Client: The target is the divalent-cation tolerance protein CutA, from bacteria: MTGVEITLITVPTLEVGRTIADALVGERLAACVNILPGLVSIYRWEGAVEEDAEWLLIVKGAATRRAELEARVRQLHPYDEPEVLVIEVTDGSQSYLKWVLDESDVPSRE

The starting design is a nanobody: QVQLVESGGGLVQAGGSLRLSCTASGRTSDSFSWAWFRQAPGKEREFLATVFGDSDSTYYMDSVKGRFTISRDKGKNTVYLQMDSLKPEDTAVYYCTALDLSADLENYWGQGTQVTVSS

Co-folded model of the target and the binder:
């Protein structure tokens, strides 16, 4: 196991996404956040199929920070039940994986 | 168990100022990360500003940056939102939240306080 995880977060606007990304990186809960435009979300809600334009955050961070990262995202996200999904990273560039851990696998206090 | 109580809302003329307060009781923490949200009728909840638990690092949405200031008093377990240059579109119920990343990871919410900005 690499100890690195990717967390996928869907947000309604670039501004929300940027604010969450700034907080996660600045607080060292994540090493990096990519923000992707052009997301079209199609889903079933209350018996109907809905479609929204949204944004995707790809968050790279240490698995040891997962619970704190999720809690902080839920605090800042405008939705009551935001899309927050975690994927284990099984392999990758060793220097990149090390960098992710160095930047995010730290004590919650500094 | 943490309870949050907002205060300082009310009716104000456009261009005016209000200072909201939110005080935690029950368990207290020097490490609370605080955030303010608002929700206007028929609209989704909108994040406004946050302050990180152990530092004075702050982050603002562009819609309020330069007009609103988040601050806190750790000794009083209180977060503030100073709202200046208020506009009618700032009318909403304002909510505070508190999260302790070093402890229970629970996100606590207040009951909300109404702010109404009229011309």
């Amino acid at each position: 196991m690499t100890g690195v995880e990717i967390t996928l977060i869907t947000v309604p606007t670039l501004e929300v996404g940027r604010t969450i990304a700034d907080a996660l990186v600045g607080e060292r809960l994540a090493a990096c956040v990519n923000i992707l435009p052009g997301l079209v979300s199609i889903y079933r809600w209350e018996g109907a199929v809905e479609e929204d334009a949204e944004w995707l955050l790809i968050v790279k961070g240490a698995a040891t920070r997962r619970a704190e990262l999720e809690a902080r995202v839920r605090q800042l996200h405008p939705y009551d039940e935001p899309e927050v999904l975690v994927i284990e990273v099984t392999d990758g560039s060793q220097s990149y994986l090390k960098w992710v851990l160095d930047e995010s696998d730290v004590p919650s206090r500094e | 168990q943490v309870q949050l109580v907002e205060s300082g809302g009310g009716l104000v003329q456009a261009g005016g100022s209000l200072r909201l307060s939110c005080t935690a009781s029950g368990r207290t923490s020097d490490s609370f990360s605080w955030a303010w949200f608002r929700q206007a009728p028929g609209k989704e909840r909108e994040f406004l500003a946050t302050v990180f638990g152990d530092s004075d690092s702050t982050y603002y949405m562009d819609s309020v940056k330069g007009r609103f200031t988040i601050s806190r008093d750790k000794g009083k377990n209180t977060v503030y939102l100073q709202m200046d240059s208020l506009k009618p579109e700032d009318t909403a119920v304002y909510y505070c939240t508190a999260l302790d990343l070093s402890a229970d990871l629970e996100n606590y919410w207040g009951q909300g306080t109404q702010v109404t900005v009229s011309s």

How does it sit?

Consultant: Every structure and binding outcome here is computed, not measured. Numbering is sequential along each chain, rather than by an antibody scheme.

The nanobody lies mainly across two target helices. Its CDR3 follows the stretch from Ala67 to Gln75, while CDR2 and the framework cover the stretch from Glu15 to Glu27. The binder's Phe37 and Phe47 rest against target Leu76, and its Arg45 forms a salt bridge with target Asp80. This design is our first incumbent, the best so far, against which a trial is judged.

Client: Does the Leu101Gln variant hold on to the target more tightly?

Consultant: Seemingly not; its predicted grip loosens sharply. Leu101, in CDR3, lies against target Glu68, and with glutamine the binder has no dependable placement. Leucine may be covering the nonpolar stem of the glutamate, a job that suits a polar amide poorly.

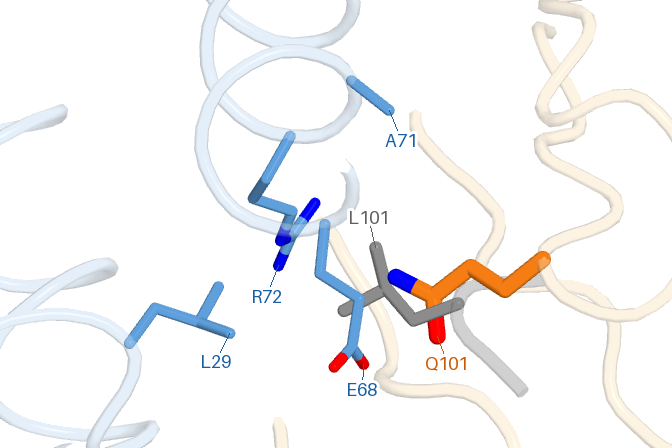
Leu101Gln beside target Leu29, Glu68, Ala71 and Arg72, with the old side chain gray, the new one orange and target residues blue. Here and below, any dashes link polar atoms that lie close in one sampled model; the text counts only contacts that most of the models share.

Client: Suppose I say Asn107Gln would impair recognition of the target. True?

Consultant: True, recognition is predicted to suffer badly. Asn107 in CDR3 rests against target Gln75, whereas the variant's position is uncertain. Glutamine keeps the amide but adds a carbon, so reach probably matters here.

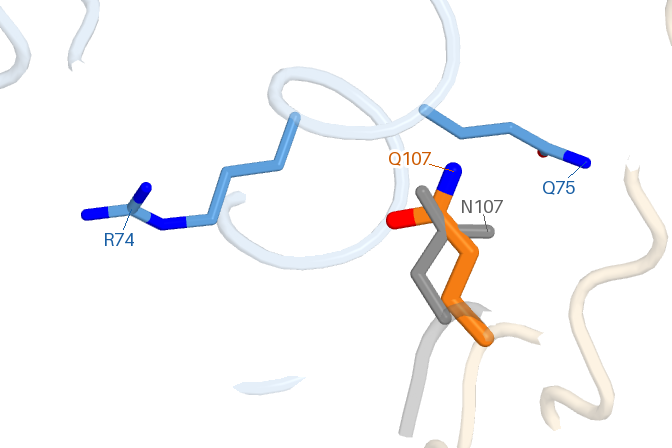
Asn107Gln with target Arg74 and Gln75.

Client: True or false: Asp54Tyr would cost the binder some of its binding.

Consultant: True, much of the predicted binding is lost. Asp54 in CDR2 touches target Arg109, and tyrosine yields no trustworthy arrangement. Losing a negative charge near arginine could matter, as could a change in loop shape.

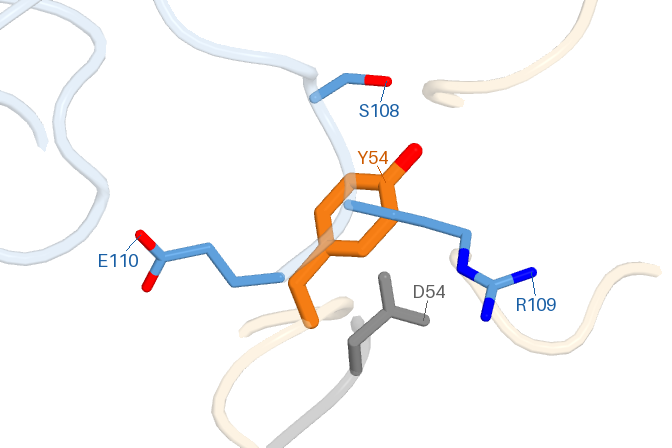
Asp54Tyr, laid onto the earlier design's pose, with target Ser108, Arg109 and Glu110.

Client: How's binding affected by Thr50Trp?

Consultant: Very negatively, in the prediction. Thr50 in CDR2 hydrogen-bonds to target Arg72 and nestles against Leu76. The variant does not dock convincingly. Tryptophan removes the hydroxyl and likely overfills a space suited to a small residue.

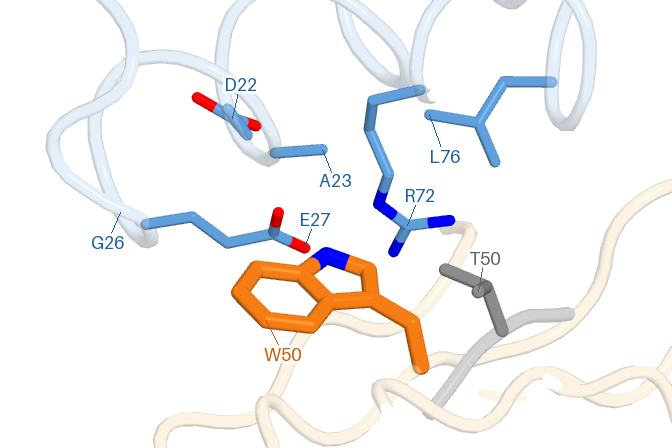
Thr50Trp among target Asp22, Ala23, Gly26, Glu27, Arg72 and Leu76.

Client: True or false: the Leu105Pro variant binds less tightly than the incumbent.

Consultant: True, it is expected to bind far less tightly. Leu105 in CDR3 covers target Ala67, Glu68 and Ala71, and with proline no clear binding mode emerges. Proline has less reach and restricts the backbone, so it may both uncover that patch and distort the loop.

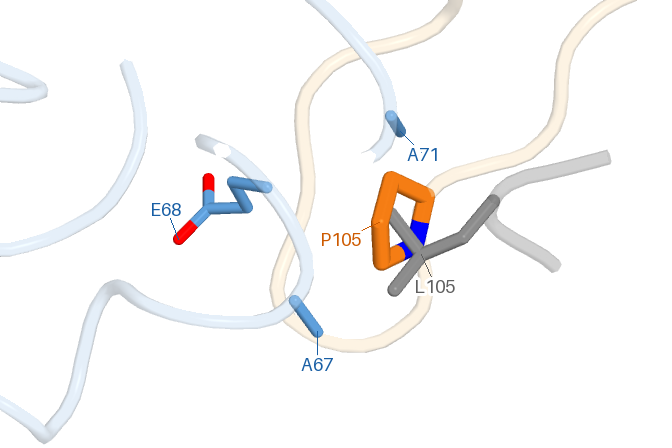
Leu105Pro facing target Ala67, Glu68 and Ala71.

Client: Is this binder improved by Leu99Trp?

Consultant: It appears not; computed binding worsens greatly. Leu99 in CDR3 fits against target Ala71, Arg72 and Gln75, while the variant cannot be placed reliably. Both side chains are hydrophobic, so the rigid, bulky ring is the likely problem.

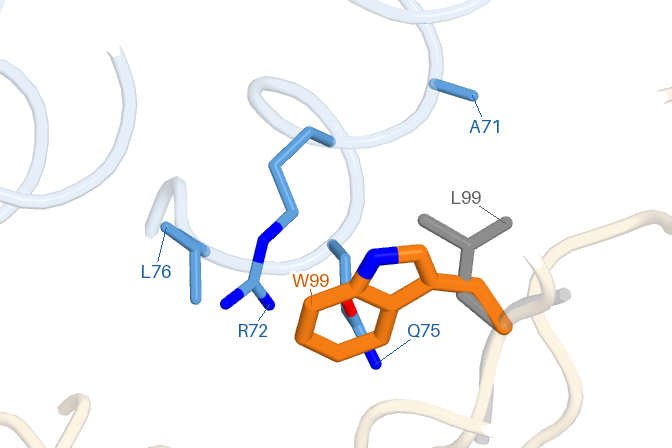
Leu99Trp, laid onto the earlier design's pose, with target Ala71, Arg72, Gln75 and Leu76.

Client: Does the Ser57Asn variant grip the target more tightly?

Consultant: Seemingly yes, its predicted grip tightens. Ser57 in CDR2 has no lasting contact with the target, and asparagine just grazes target Gly26. So light a touch hardly explains the gain. Ser57Asn is carried forward into the new incumbent.

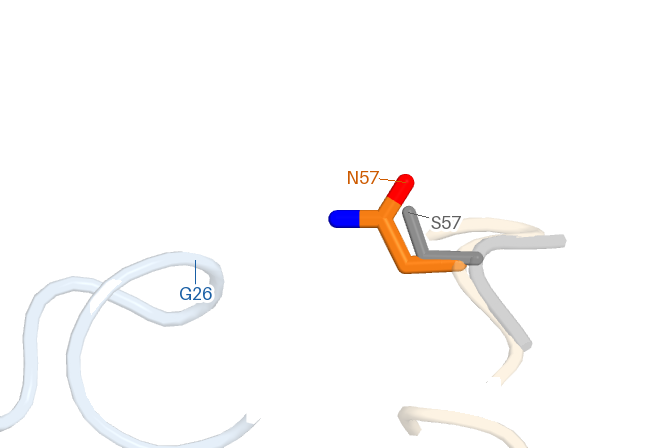
Ser57Asn near target Gly26.

Client: Ser33Tyr would impair recognition of the target. True?

Consultant: True, modelled recognition is severely impaired. Ser33 in CDR1 hydrogen-bonds to target Gln75 through a backbone atom, and the variant has no settled position. Such a bond may depend on a close approach that a large ring obstructs.

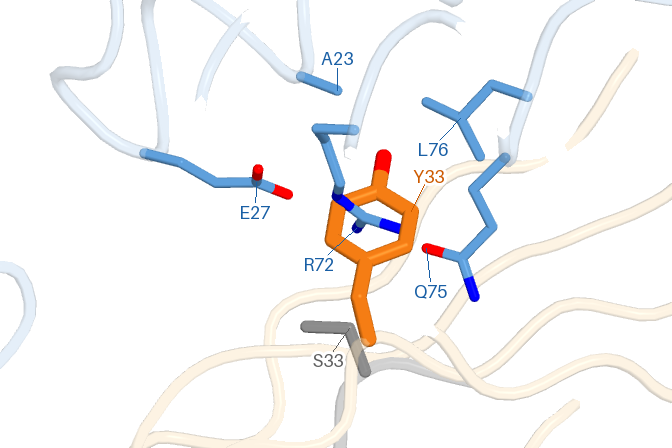
Ser33Tyr, laid onto the earlier design's pose, with target Ala23, Glu27, Arg72, Gln75 and Leu76.

Client: True or false: Ser31Ala would cost some binding.

Consultant: False; predicted binding is retained at about the same level. Neither serine nor alanine at this CDR1 position stays in contact with the target, so the hydroxyl seems dispensable. The incumbent keeps Ser31.

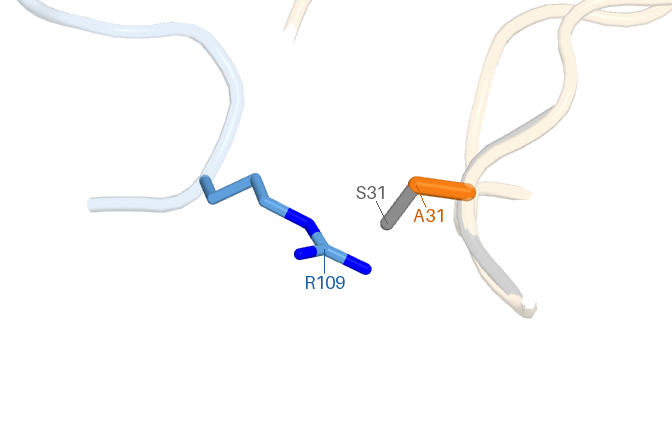
Ser31Ala with target Arg109.

Client: How's binding affected by Leu105Tyr?

Consultant: It isn't, really, as computed. Tyrosine keeps leucine's contacts with target Ala67 and Glu68, though not with Ala71. Set beside the proline result, this suggests the position accepts different large side chains that cover the helix and leave the backbone free. Leu105 stays.

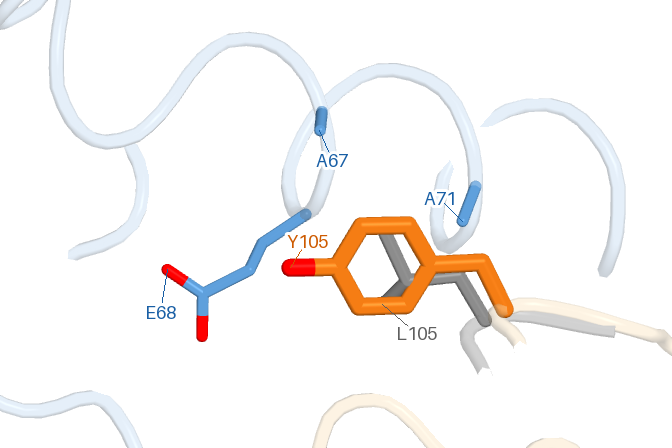
Leu105Tyr facing target Ala67, Glu68 and Ala71.

Client: True or false: the Asp54Thr variant binds less tightly than the incumbent.

Consultant: True, it is predicted to bind much less tightly. The aspartate sits by target Arg109, and threonine leaves the docking uncertain. Threonine is small, so bulk alone cannot account for both this and tyrosine. The missing carboxylate is a plausible common cause.

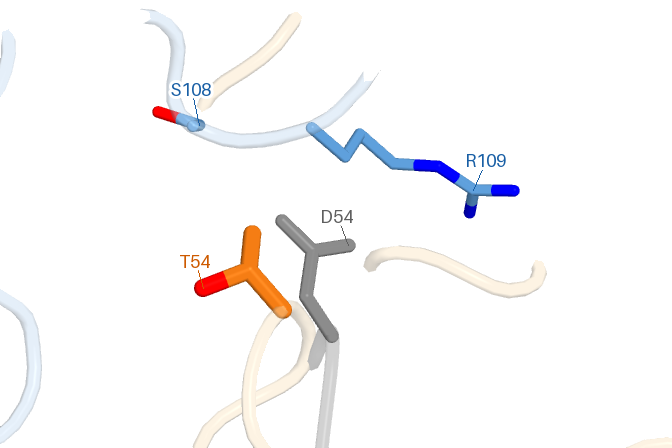
Asp54Thr, laid onto the earlier design's pose, with target Ser108 and Arg109.

Client: Is the binder improved by Thr97Gln?

Consultant: It appears not; expected binding falls steeply. Thr97, at the base of CDR3, hydrogen-bonds to target Gln75, and the variant gives no credible complex. Glutamine can also form hydrogen bonds, but it probably overshoots a partner this close.

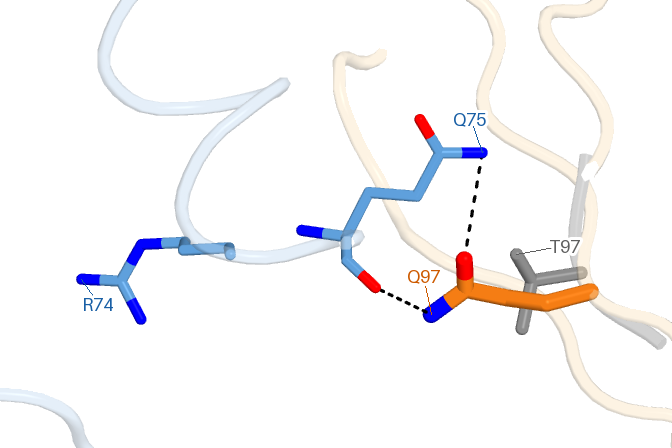
Thr97Gln with target Arg74 and Gln75.

Client: With Asn57 now in place, does the Asn107Gln variant hold on more tightly?

Consultant: Seemingly not; its modelled grip again loosens drastically. Asparagine's contact with target Gln75 gives way to an unresolved placement. The same result in both backgrounds supports a need for the shorter amide.

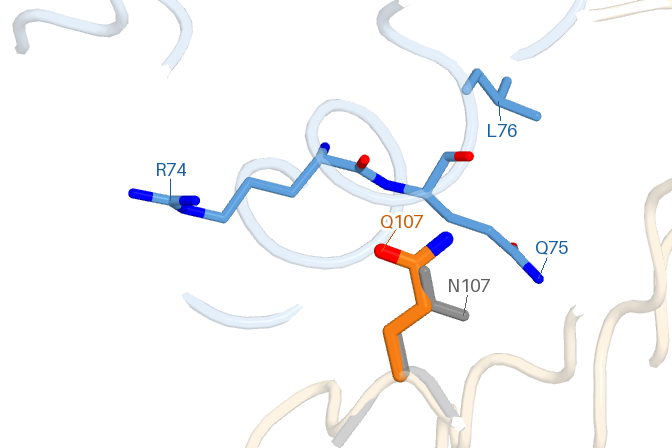
Asn107Gln, laid onto the earlier design's pose, with target Arg74, Gln75 and Leu76.

Client: Tyr59Val would impair recognition of the target. True?

Consultant: Not true; recognition is predicted to improve. Tyr59 in CDR2 lies on target Asp22 and Ala23, whereas valine lies on Thr19 and Asp22. Other contacts shift too. The binder's Phe52 gains target Ala23 and Gly26, and its Ser33 gains a hydrogen bond to target Glu27. In exchange, binder Ala35 leaves target Gln75, binder Met61 leaves target Val16, and binder Ser63 loses a backbone hydrogen bond to target Glu15.

My inference is that the smaller side chain lets CDR2 settle more snugly on the helix, with Phe52 taking over Ala23. Tyr59Val joins Ser57Asn in the incumbent.

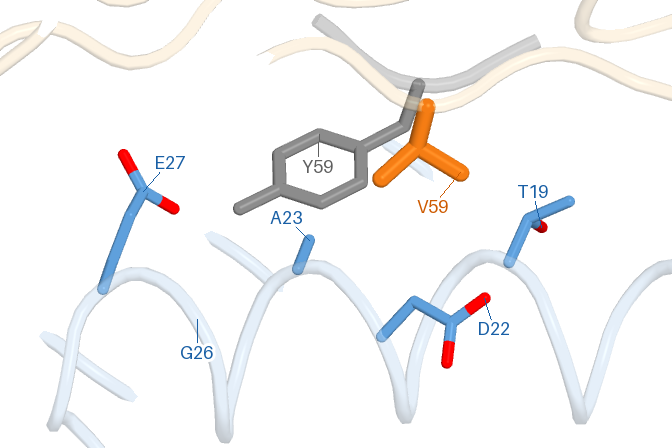
Tyr59Val along target Thr19, Asp22, Ala23, Gly26 and Glu27.

Client: True or false: Asp54Ile would cost this incumbent some binding.

Consultant: True, the computed loss is large. Asp54 now lies near target Glu27, a like charge, so removing it might look helpful, yet with isoleucine the binder finds no definite seat. The contacts don't explain this. Since tyrosine and threonine also fare badly, aspartate may be supporting the shape of CDR2.

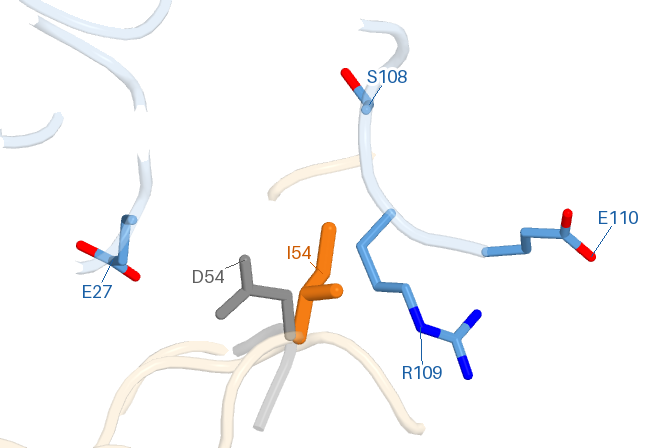
Asp54Ile, laid onto the earlier design's pose, with target Glu27, Ser108, Arg109 and Glu110.

Client: And how's binding affected by Leu101Gln in this incumbent?

Consultant: Negatively, with another large predicted drop. Leu101 now touches target Leu29 as well as Glu68 and Arg72, and glutamine again leaves the complex in doubt. That fits a need for a hydrophobic side chain between the target's leucine and the stems of those charged residues.

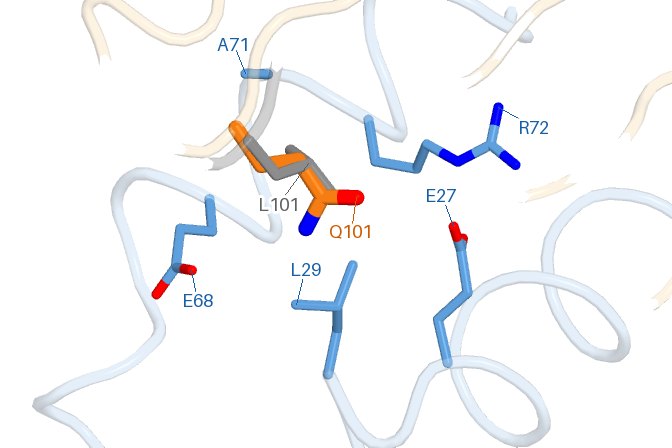
Leu101Gln among target Glu27, Leu29, Glu68, Ala71 and Arg72.

Client: Which design comes out best overall?

Consultant: The one carrying Ser57Asn+Tyr59Val. It is predicted to bind far better than the start, and its interface is modelled with confidence. Its sequence is: QVQLVESGGGLVQAGGSLRLSCTASGRTSDSFSWAWFRQAPGKEREFLATVFGDSDNTVYMDSVKGRFTISRDKGKNTVYLQMDSLKPEDTAVYYCTALDLSADLENYWGQGTQVTVSS

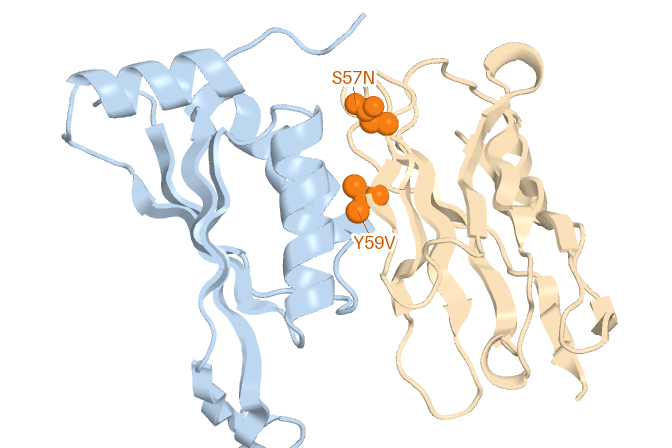
The whole final complex, with the target pale blue, the binder pale orange and the side chains that differ from the start as orange spheres.

Client: So what does this target want from a binder?

Consultant: The predictions favor short polar side chains around target Gln75 and Arg72. The binder's Ser33, Thr97 and Asn107 all hydrogen-bond to Gln75 in the final design, and its Thr50 bonds to Arg72. They also favor leucines at binder positions 99 and 101, over the same helix, and either leucine or tyrosine at 105.

On the other helix, they favor compact valine over tyrosine at binder position 59, with Phe52 covering target Ala23, Gly26 and Glu27. Asparagine at 57 and aspartate at 54 are preferred too, for reasons the contacts leave unclear. The framework's Phe37 and Phe47 on target Leu76, and its Arg45 paired with target Asp80, persist in the final design, though no trial tests them.

The changes to avoid, by these predictions, are large rings at binder positions 33, 50 and 99, glutamine at 97, 101 or 107, proline at 105, and replacing Asp54, even when it sits near a like charge.